Engineer: The target is a peptidoglycan binding-like domain-containing protein from Sulfurovum sp. bin170, possibly just one domain of it.

Target sequence: MNETDFESLKLGCQGSMVLIAQKMLNSIGYQLEENGDFDIKMEQAVRDFQIDSNSLAVNGVIDSETMIAIDTAISLQKAS

Starting antibody Fv: VH: QVQLQQSGPELVRPGASVKMSCKASGYPSTSFAIHWVKQRPGQALEWIGMIQMSTGSATLNQKFRGKATLNVDKSSNTAYMQLSSLTSEDSAVYYCARLLSTSSYWGQGTTLTVSS VL: DIQMTQSPASLSASVGETVTITCRASENINTYLTWYQQKQGKSPQLLVYNADTLAEGVPSRFSGSGSGTQFSLKINSLQPEDFGGYFCQHDHTSLFTFGGGTKLEVK

Predicted complex (target, then binder):
């Protein structure tokens, strides 16, 4: 999937991409239930991440920019 | 297990600068932000700003522009705040904190006294 | 910047009473409003997040409400440990702002 094909994940979304996002966020220290349901707690965790990044729109939506930033954070964790 | 350990109290004269530290430990990730908060005795909390620990990217409250400078040393996982041109109005306890929507972790505070 | 106006600045009450503290935002912050409790000499502790959700371990006598620009923290049947400072804060943007605080004192 390239950036122009990415479908945003947001409150109410369900499925394997939500599950993957939950696992990714948990690997960098968030404590989400890994159930494939994008609920209010997940929205809050995404907002927290977006605030922490200091470069993303703070809207609780995982768009392509937010997904790239999460992936970058995981990579920086492993390098350190 | 998450801990924020701040540097000790500071007694300084007006016009000087001071640099205080906040060492983070017990975090599972280095990709997080540290917030700085001012509280004068008996008064409200004031948000100074935040700095991203892995990139050094910072945002300041405009009220503190020119007063506060935020930096990070990634190798020691330590955030720093420098306050310049000190006056008695800068006398306060300064907290560093990790502020999340469902939890918060605060350092013990650094007391700054600016006295002639 | 979003300004938070908190009232009252101080409040006297007796154990067993019910009190309400309010916080008003200068613009719409949806439900992104946090309440902290601060005991004298201590750092703030999270009490309520997302306007109405109690933090872990917070007694049910606390309740938060509101959305948009008007928010309230209600404390039913005050206990001795409830006296102290209370602050609201928004996280609608990455530019946080705290309210002026409320000192809750025993009558």
């Amino acid at each position: 999937m390239n950036e122009t094909d990415f479908e945003s994940l947001k409150l109410g979304c369900q499925g394997s991409m939500v599950l993957i996002a939950q696992k990714m966020l948990n690997s960098i220290g968030y404590q989400l239930e890994e159930n494939g349901d994008f609920d209010i707690k997940m929205e809050q965790a995404v907002r927290d991440f977006q605030i922490d990044s200091n470069s993303l729109a703070v809207n609780g939506v995982i768009d392509s920019e937010t997904m790239i930033a999460i992936d970058t954070a995981i990579s920086l964790q492993k390098a350190s | 297990q998450v801990q924020l350990q701040q540097s000790g109290p500071e007694l300084v004269r007006p016009g000087a600068s001071v640099k205080m530290s906040c060492k983070a430990s017990g975090y599972p990730s280095t990709s997080f932000a540290i917030h700085w908060v001012k509280q004068r005795p008996g008064q409200a909390l004031e948000w100074i700003g935040m700095i991203q620990m892995s990139t050094g990217s910072a945002t300041l409250n405009q009220k503190f522009r020119g007063k506060a400078t935020l930096n990070v040393d990634k190798s020691s996982n330590t955030a720093y705040m420098q306050l310049s041109s000190l006056t008695s109005e800068d006398s306060a306890v300064y907290y560093c904190a990790r502020l999340l929507s469902t939890s918060s972790y605060w350092g013990q505070g650094t007391t700054l006294t600016v006295s002639s | 910047d979003i300004q938070m106006t908190q009232s009252p600045a101080s409040l006297s009450a007796s154990v067993g009473e019910t009190v309400t503290i309010t916080c008003r935002a200068s613009e719409n912050i949806n439900t992104y409003l946090t309440w902290y409790q601060q005991k004298q000499g201590k750092s703030p502790q999270l009490l309520v997040y997302n306007a109405d959700t109690l933090a872990e371990g917070v007694p049910s006598r606390f309740s938060g409400s509101g959305s948009g620009t008007q928010f309230s923290l209600k404390i039913n049947s005050l206990q001795p440990e409830d006296f102290g400072g209370y602050f609201c804060q928004h996280d609608h943007t990455s530019l946080f702002t705290f309210g002026g605080g409320t000192k809750l004192e025993v009558k």

Where is the site?

Analyst: Mostly on helices, around target Q44, R47, D48, I51 and D52, with I28 and the loop residues G29 and N54 also involved. Numbering is sequential along each chain, not by an antibody scheme. All structures and binding effects here are computed, and none is measured. Each variant is compared with the parent, the best design so far.

Engineer: What about heavy-chain S101P with light-chain D91S? S101 hydrogen-bonds to target D48 through both side chain and backbone. D91 makes a backbone hydrogen bond to target R47 and sits near the like-charged D48.

Analyst: The pair is predicted to be damaging. P101 rests against target D48 and I51, while S91 keeps the R47 bond. Proline has neither a hydroxyl nor a backbone NH, so losing the D48 bonds may outweigh any relief of charge repulsion, though neither mutation is tested alone.

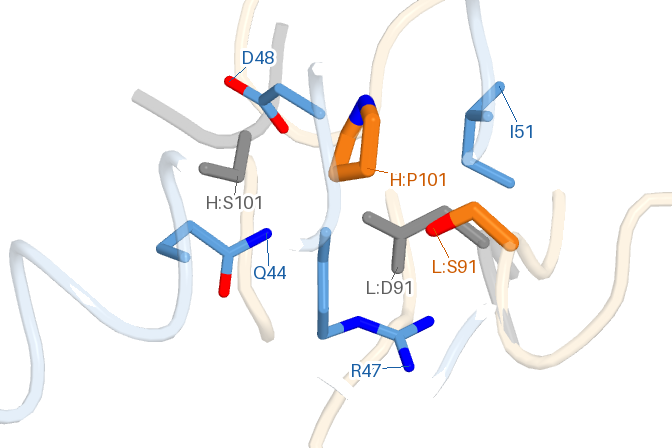
Heavy-chain S101P and light-chain D91S by target Q44, R47, D48 and I51, with old side chains gray, new ones orange and target residues blue. The close-ups each come from a single predicted structure, whose polar contacts are dashed; the description keeps to bonds found in a majority of the models.

Engineer: Heavy-chain A33, in CDR-H1, lies against target D52. What does A33P do?

Analyst: It is predicted to be severely damaging. Proline still touches D52, but the loop's contacts with target I28 rearrange, and heavy-chain M50 loses target I51 and N54. The rigid ring probably distorts the backbone here.

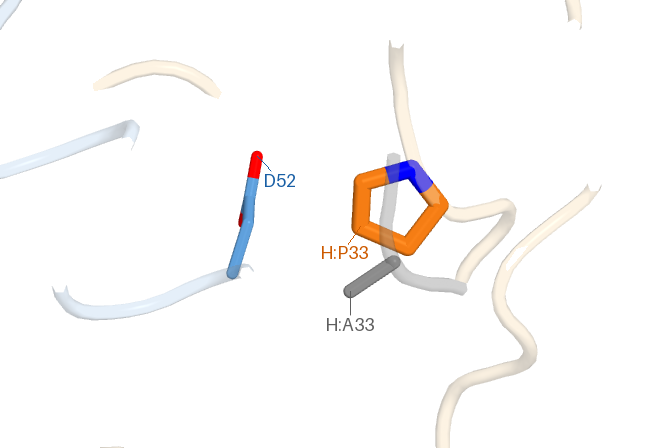
Heavy-chain A33P beside target D52.

Engineer: And heavy-chain S31L, where serine only grazes target A73?

Analyst: That mutation is predicted to be tolerated, with no real change. Leucine settles against A73, a reasonable nonpolar match, but the contact seems insufficient to matter in this parent.

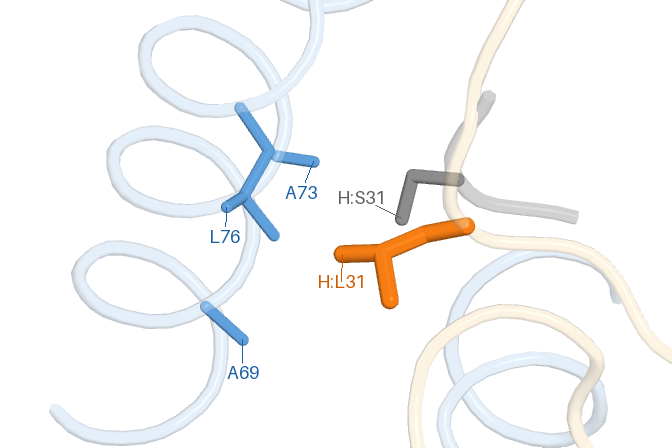
Heavy-chain S31L with target A69, A73 and L76.

Engineer: Heavy-chain S54, in CDR-H2, brushes target L76. How does S54I fare?

Analyst: It comes out level with the parent, so it is predicted to be tolerated. Isoleucine packs against L76, and light-chain D91 gains a salt bridge to target R47. Why these bring no benefit is unclear.

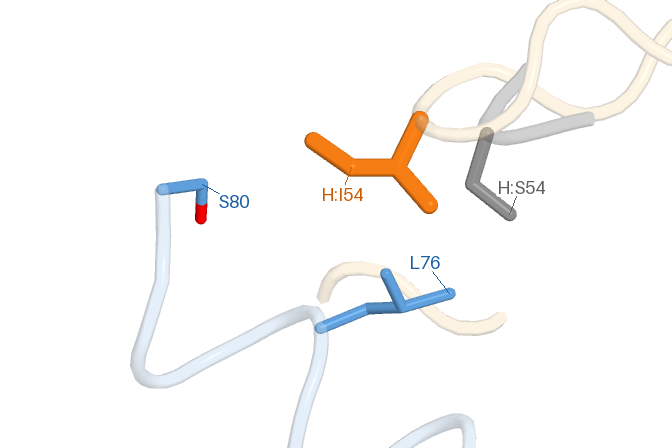
Heavy-chain S54I near target L76 and S80.

Engineer: Heavy-chain F32 makes only marginal contact with target D52. What happens with F32G?

Analyst: Removing the ring is predicted to be tolerated, leaving things about even. Glycine is just as peripheral, heavy-chain A33 gains a backbone hydrogen bond to D52, and heavy-chain M50 loses target I51. The ring apparently contributes little to the interface.

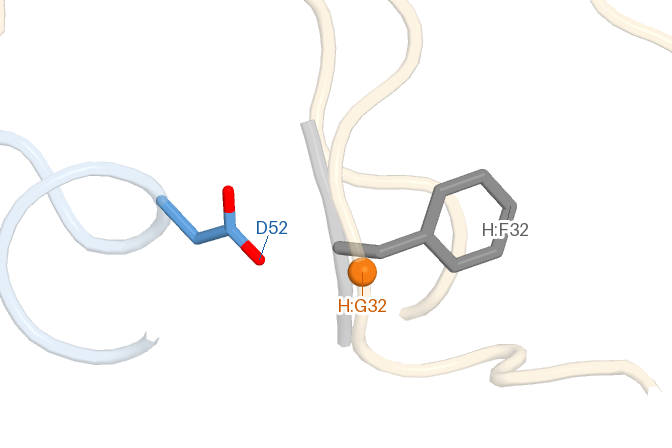
Heavy-chain F32G next to target D52.

Engineer: What about heavy-chain S29A? The serine sits against target I28.

Analyst: This is predicted to be tolerated, with no net effect. Alanine has no lasting target contact, and heavy-chain R98 loses its salt bridge to target D52. Heavy-chain S31 may compensate by taking over I28 and hydrogen-bonding to target Q77.

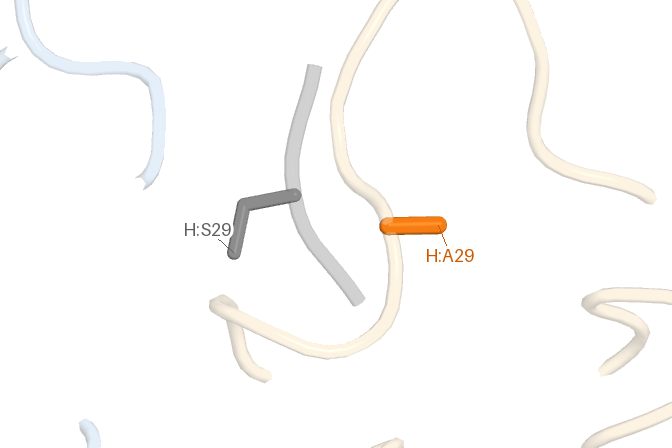
Heavy-chain S29A, with the old binder overlaid on the new pose and no target residue near enough to draw.

Engineer: Light-chain N50, in CDR-L2, just reaches target Q44. Does N50L change anything?

Analyst: Hardly, as it is predicted to be tolerated. Leucine makes fuller contact with Q44, but a polar partner probably offers little reward for a greasy side chain. The starting design is still the parent.

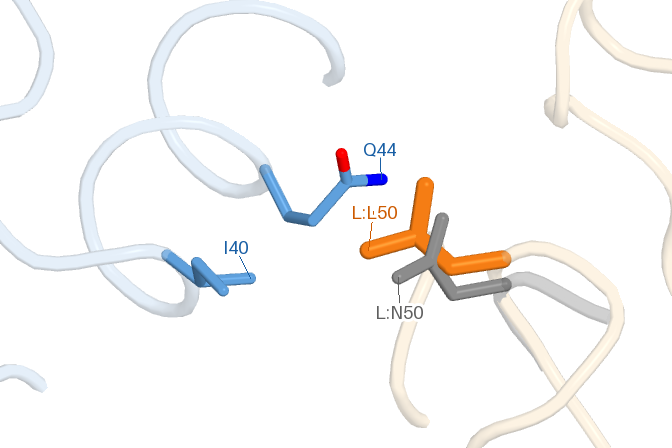
Light-chain N50L with target I40 and Q44.

Engineer: Light-chain S94, in CDR-L3, skims target I51 and N54. What does S94K do?

Analyst: It is predicted to be advantageous, and this variant becomes the parent. Lysine lies along I51 and hydrogen-bonds to both the side chain and backbone of N54. Its length likely helps, offering hydrocarbon to the isoleucine and an amine to oxygens that serine scarcely reaches.

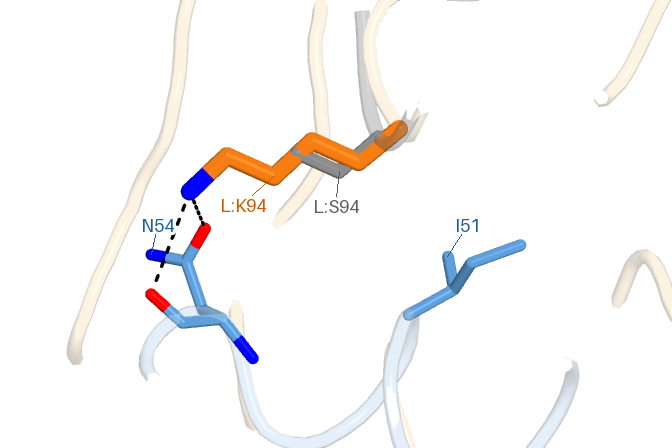
Light-chain S94K by target I51 and N54.

Engineer: Suppose heavy-chain T30I and S31L come together. T30 has no consistent target contact, and S31 now rests on target A73.

Analyst: Together they are predicted to be advantageous, and both carry forward. I30 meets target L76, while L31 covers target F49 and A73, plausibly burying a nonpolar patch. S31L alone makes no difference in the earlier parent, but T30I is never tested alone, so the credit stays with the pair.

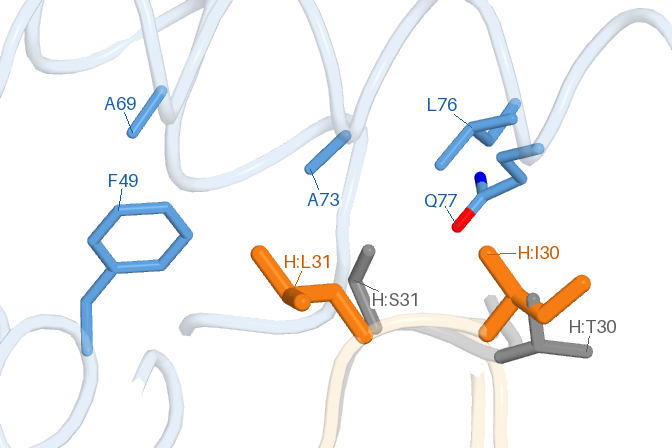
Heavy-chain S31L and T30I with target F49, A69, A73, L76 and Q77.

Engineer: Light-chain Y32, in CDR-L1, leans on target R47. How about Y32R?

Analyst: The swap is predicted to be tolerated, without improving on the parent. Arginine keeps that contact while bringing two positive charges close. Arginines can stack their flat ends, which may offset the repulsion.

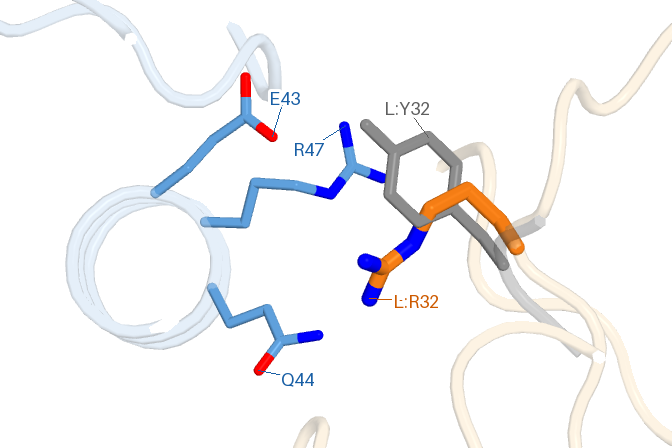
Light-chain Y32R near target E43, Q44 and R47.

Engineer: Heavy-chain Q52 lightly touches target D52 and S53. What comes of Q52R?

Analyst: Arginine there is predicted to be damaging. It hydrogen-bonds to the backbone of target I51 and D52 and presses against D52, S53 and N54. However, heavy-chain T59 and light-chain K94 lose their bonds to the N54 side chain, and heavy-chain M50 loses contact with it. The new bonds seem to come at the expense of a better network.

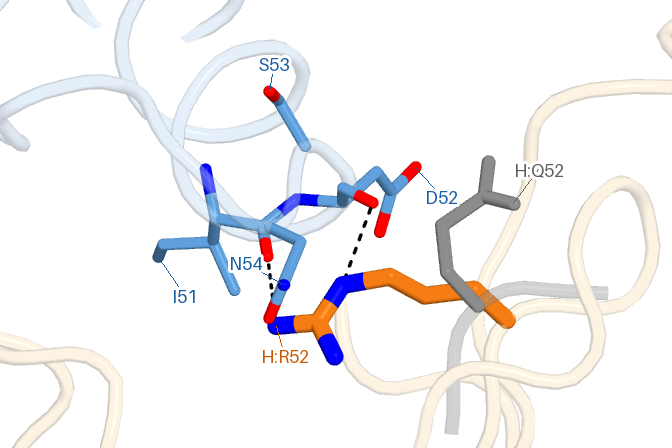
Heavy-chain Q52R with target I51, D52, S53 and N54.

Engineer: In CDR-H3, heavy-chain L100 sits against target D48. What about L100N?

Analyst: This variant is predicted to be advantageous and takes over as the parent. Asparagine keeps the contact, and a polar amide is probably a better neighbor for a carboxylate, although no new hydrogen bond appears there. Elsewhere, heavy-chain Y27 bonds to the backbone of target S27 and meets target Q77, while heavy-chain P28 reaches target I28.

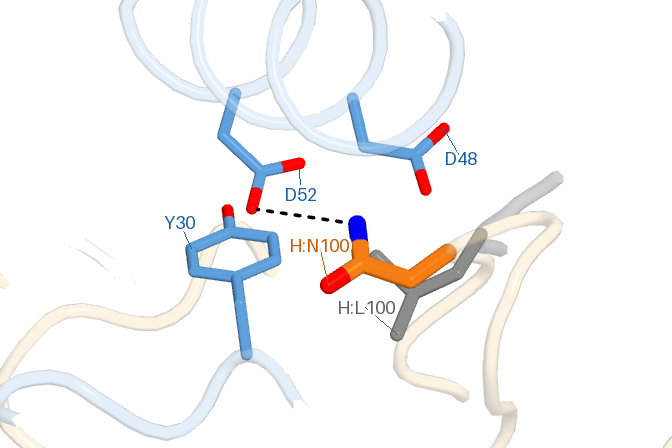
Heavy-chain L100N by target Y30, D48 and D52.

Engineer: Light-chain T93 has no stable contact with the target. What does T93M do?

Analyst: The mutation is predicted to be severely damaging. Methionine makes no stable contact either. Light-chain D91 loses its backbone bond to target R47, and heavy-chain P28 and M50 lose target G29 and D52 respectively, though other contacts form. Direct contacts don't explain so large a drop; threonine may support the shape of CDR-L3.

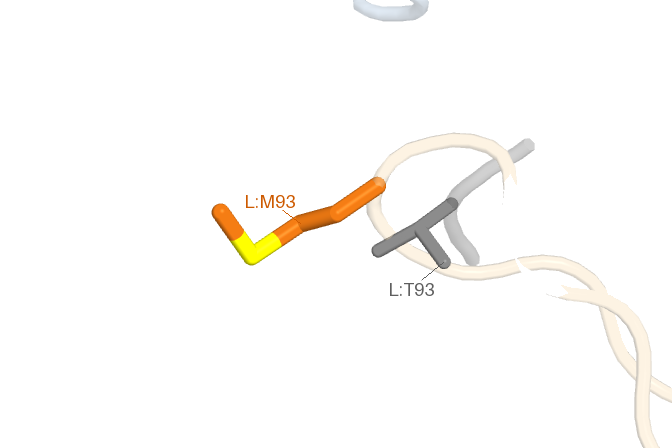
Light-chain T93M, with the old binder overlaid on the new pose and no target residue near enough to draw.

Engineer: And heavy-chain P28N with Q52S? P28 lies against target I28 and G29, and Q52 now against target S53.

Analyst: That combination is predicted to be damaging. N28 touches I28 and hydrogen-bonds to its backbone, but S52 only grazes its target neighbors. Heavy-chain Y27 loses target S27 and Q77, and heavy-chain I30 also loses Q77. A looser CDR-H1 or the shorter side chain at 52 could be responsible.

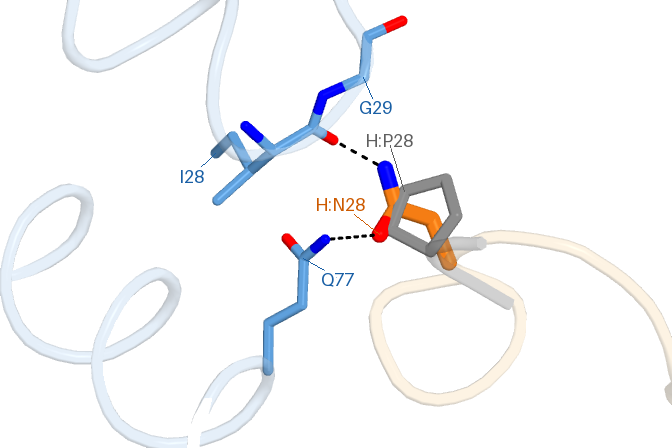
Heavy-chain P28N with target I28, G29 and Q77.

Engineer: What about heavy-chain S54F with light-chain L95V? S54 brushes target L76, and L95 has no persistent target contact.

Analyst: These two are predicted to be damaging together, so the parent stands. F54 and heavy-chain I30 pack against L76, V95 stays clear of the target, and heavy-chain P28 and L31 lose target I28. Since isoleucine is tolerated at 54, the larger ring may shift CDR-H1, or L95V may disturb CDR-L3.

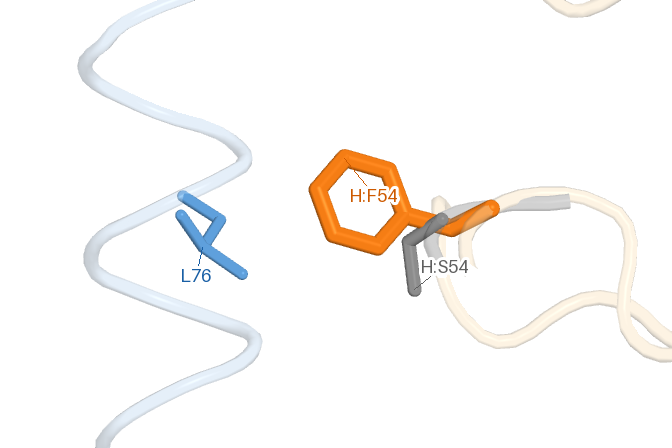
Heavy-chain S54F beside target L76.

Engineer: Which design comes out best overall?

Analyst: The one carrying light-chain S94K and heavy-chain T30I, S31L and L100N. It is predicted to be far better than the start, and its interface is modelled with confidence.

Final design: VH: QVQLQQSGPELVRPGASVKMSCKASGYPSILFAIHWVKQRPGQALEWIGMIQMSTGSATLNQKFRGKATLNVDKSSNTAYMQLSSLTSEDSAVYYCARLNSTSSYWGQGTTLTVSS VL: DIQMTQSPASLSASVGETVTITCRASENINTYLTWYQQKQGKSPQLLVYNADTLAEGVPSRFSGSGSGTQFSLKINSLQPEDFGGYFCQHDHTKLFTFGGGTKLEVK

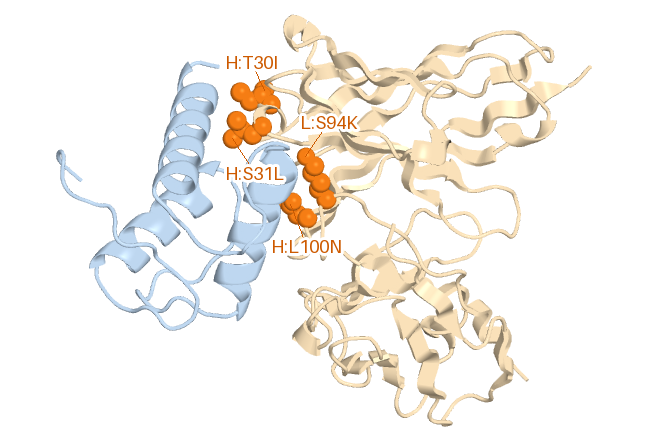
The final complex, with the target pale blue, the binder pale orange and side chains that differ from the start as orange spheres.

Engineer: So what does this target want from a binder?

Analyst: The predictions favor polar partners along its charged helix. Heavy-chain S101 hydrogen-bonds to target Q44 and D48, heavy-chain N100 sits beside D48, and heavy-chain R98 forms a salt bridge with target D52. The backbone of light-chain D91 and H92 holds target R47, while light-chain F96 covers target I51.

At target N54 they favor hydrogen-bonding side chains: heavy-chain S57 and T59, and the long light-chain K94. They also favor aliphatic residues at heavy-chain 30 and 31 together, which finish against target Q77, I28 and A73, with heavy-chain Y27 and P28 alongside.

They argue against proline at heavy-chain 33, arginine at heavy-chain 52 and methionine at light-chain 93, and less certainly against proline at heavy-chain 101. An isolated nonpolar contact at the rim brings little predicted gain, and new bonds may not repay the loss of those around target D48 or N54.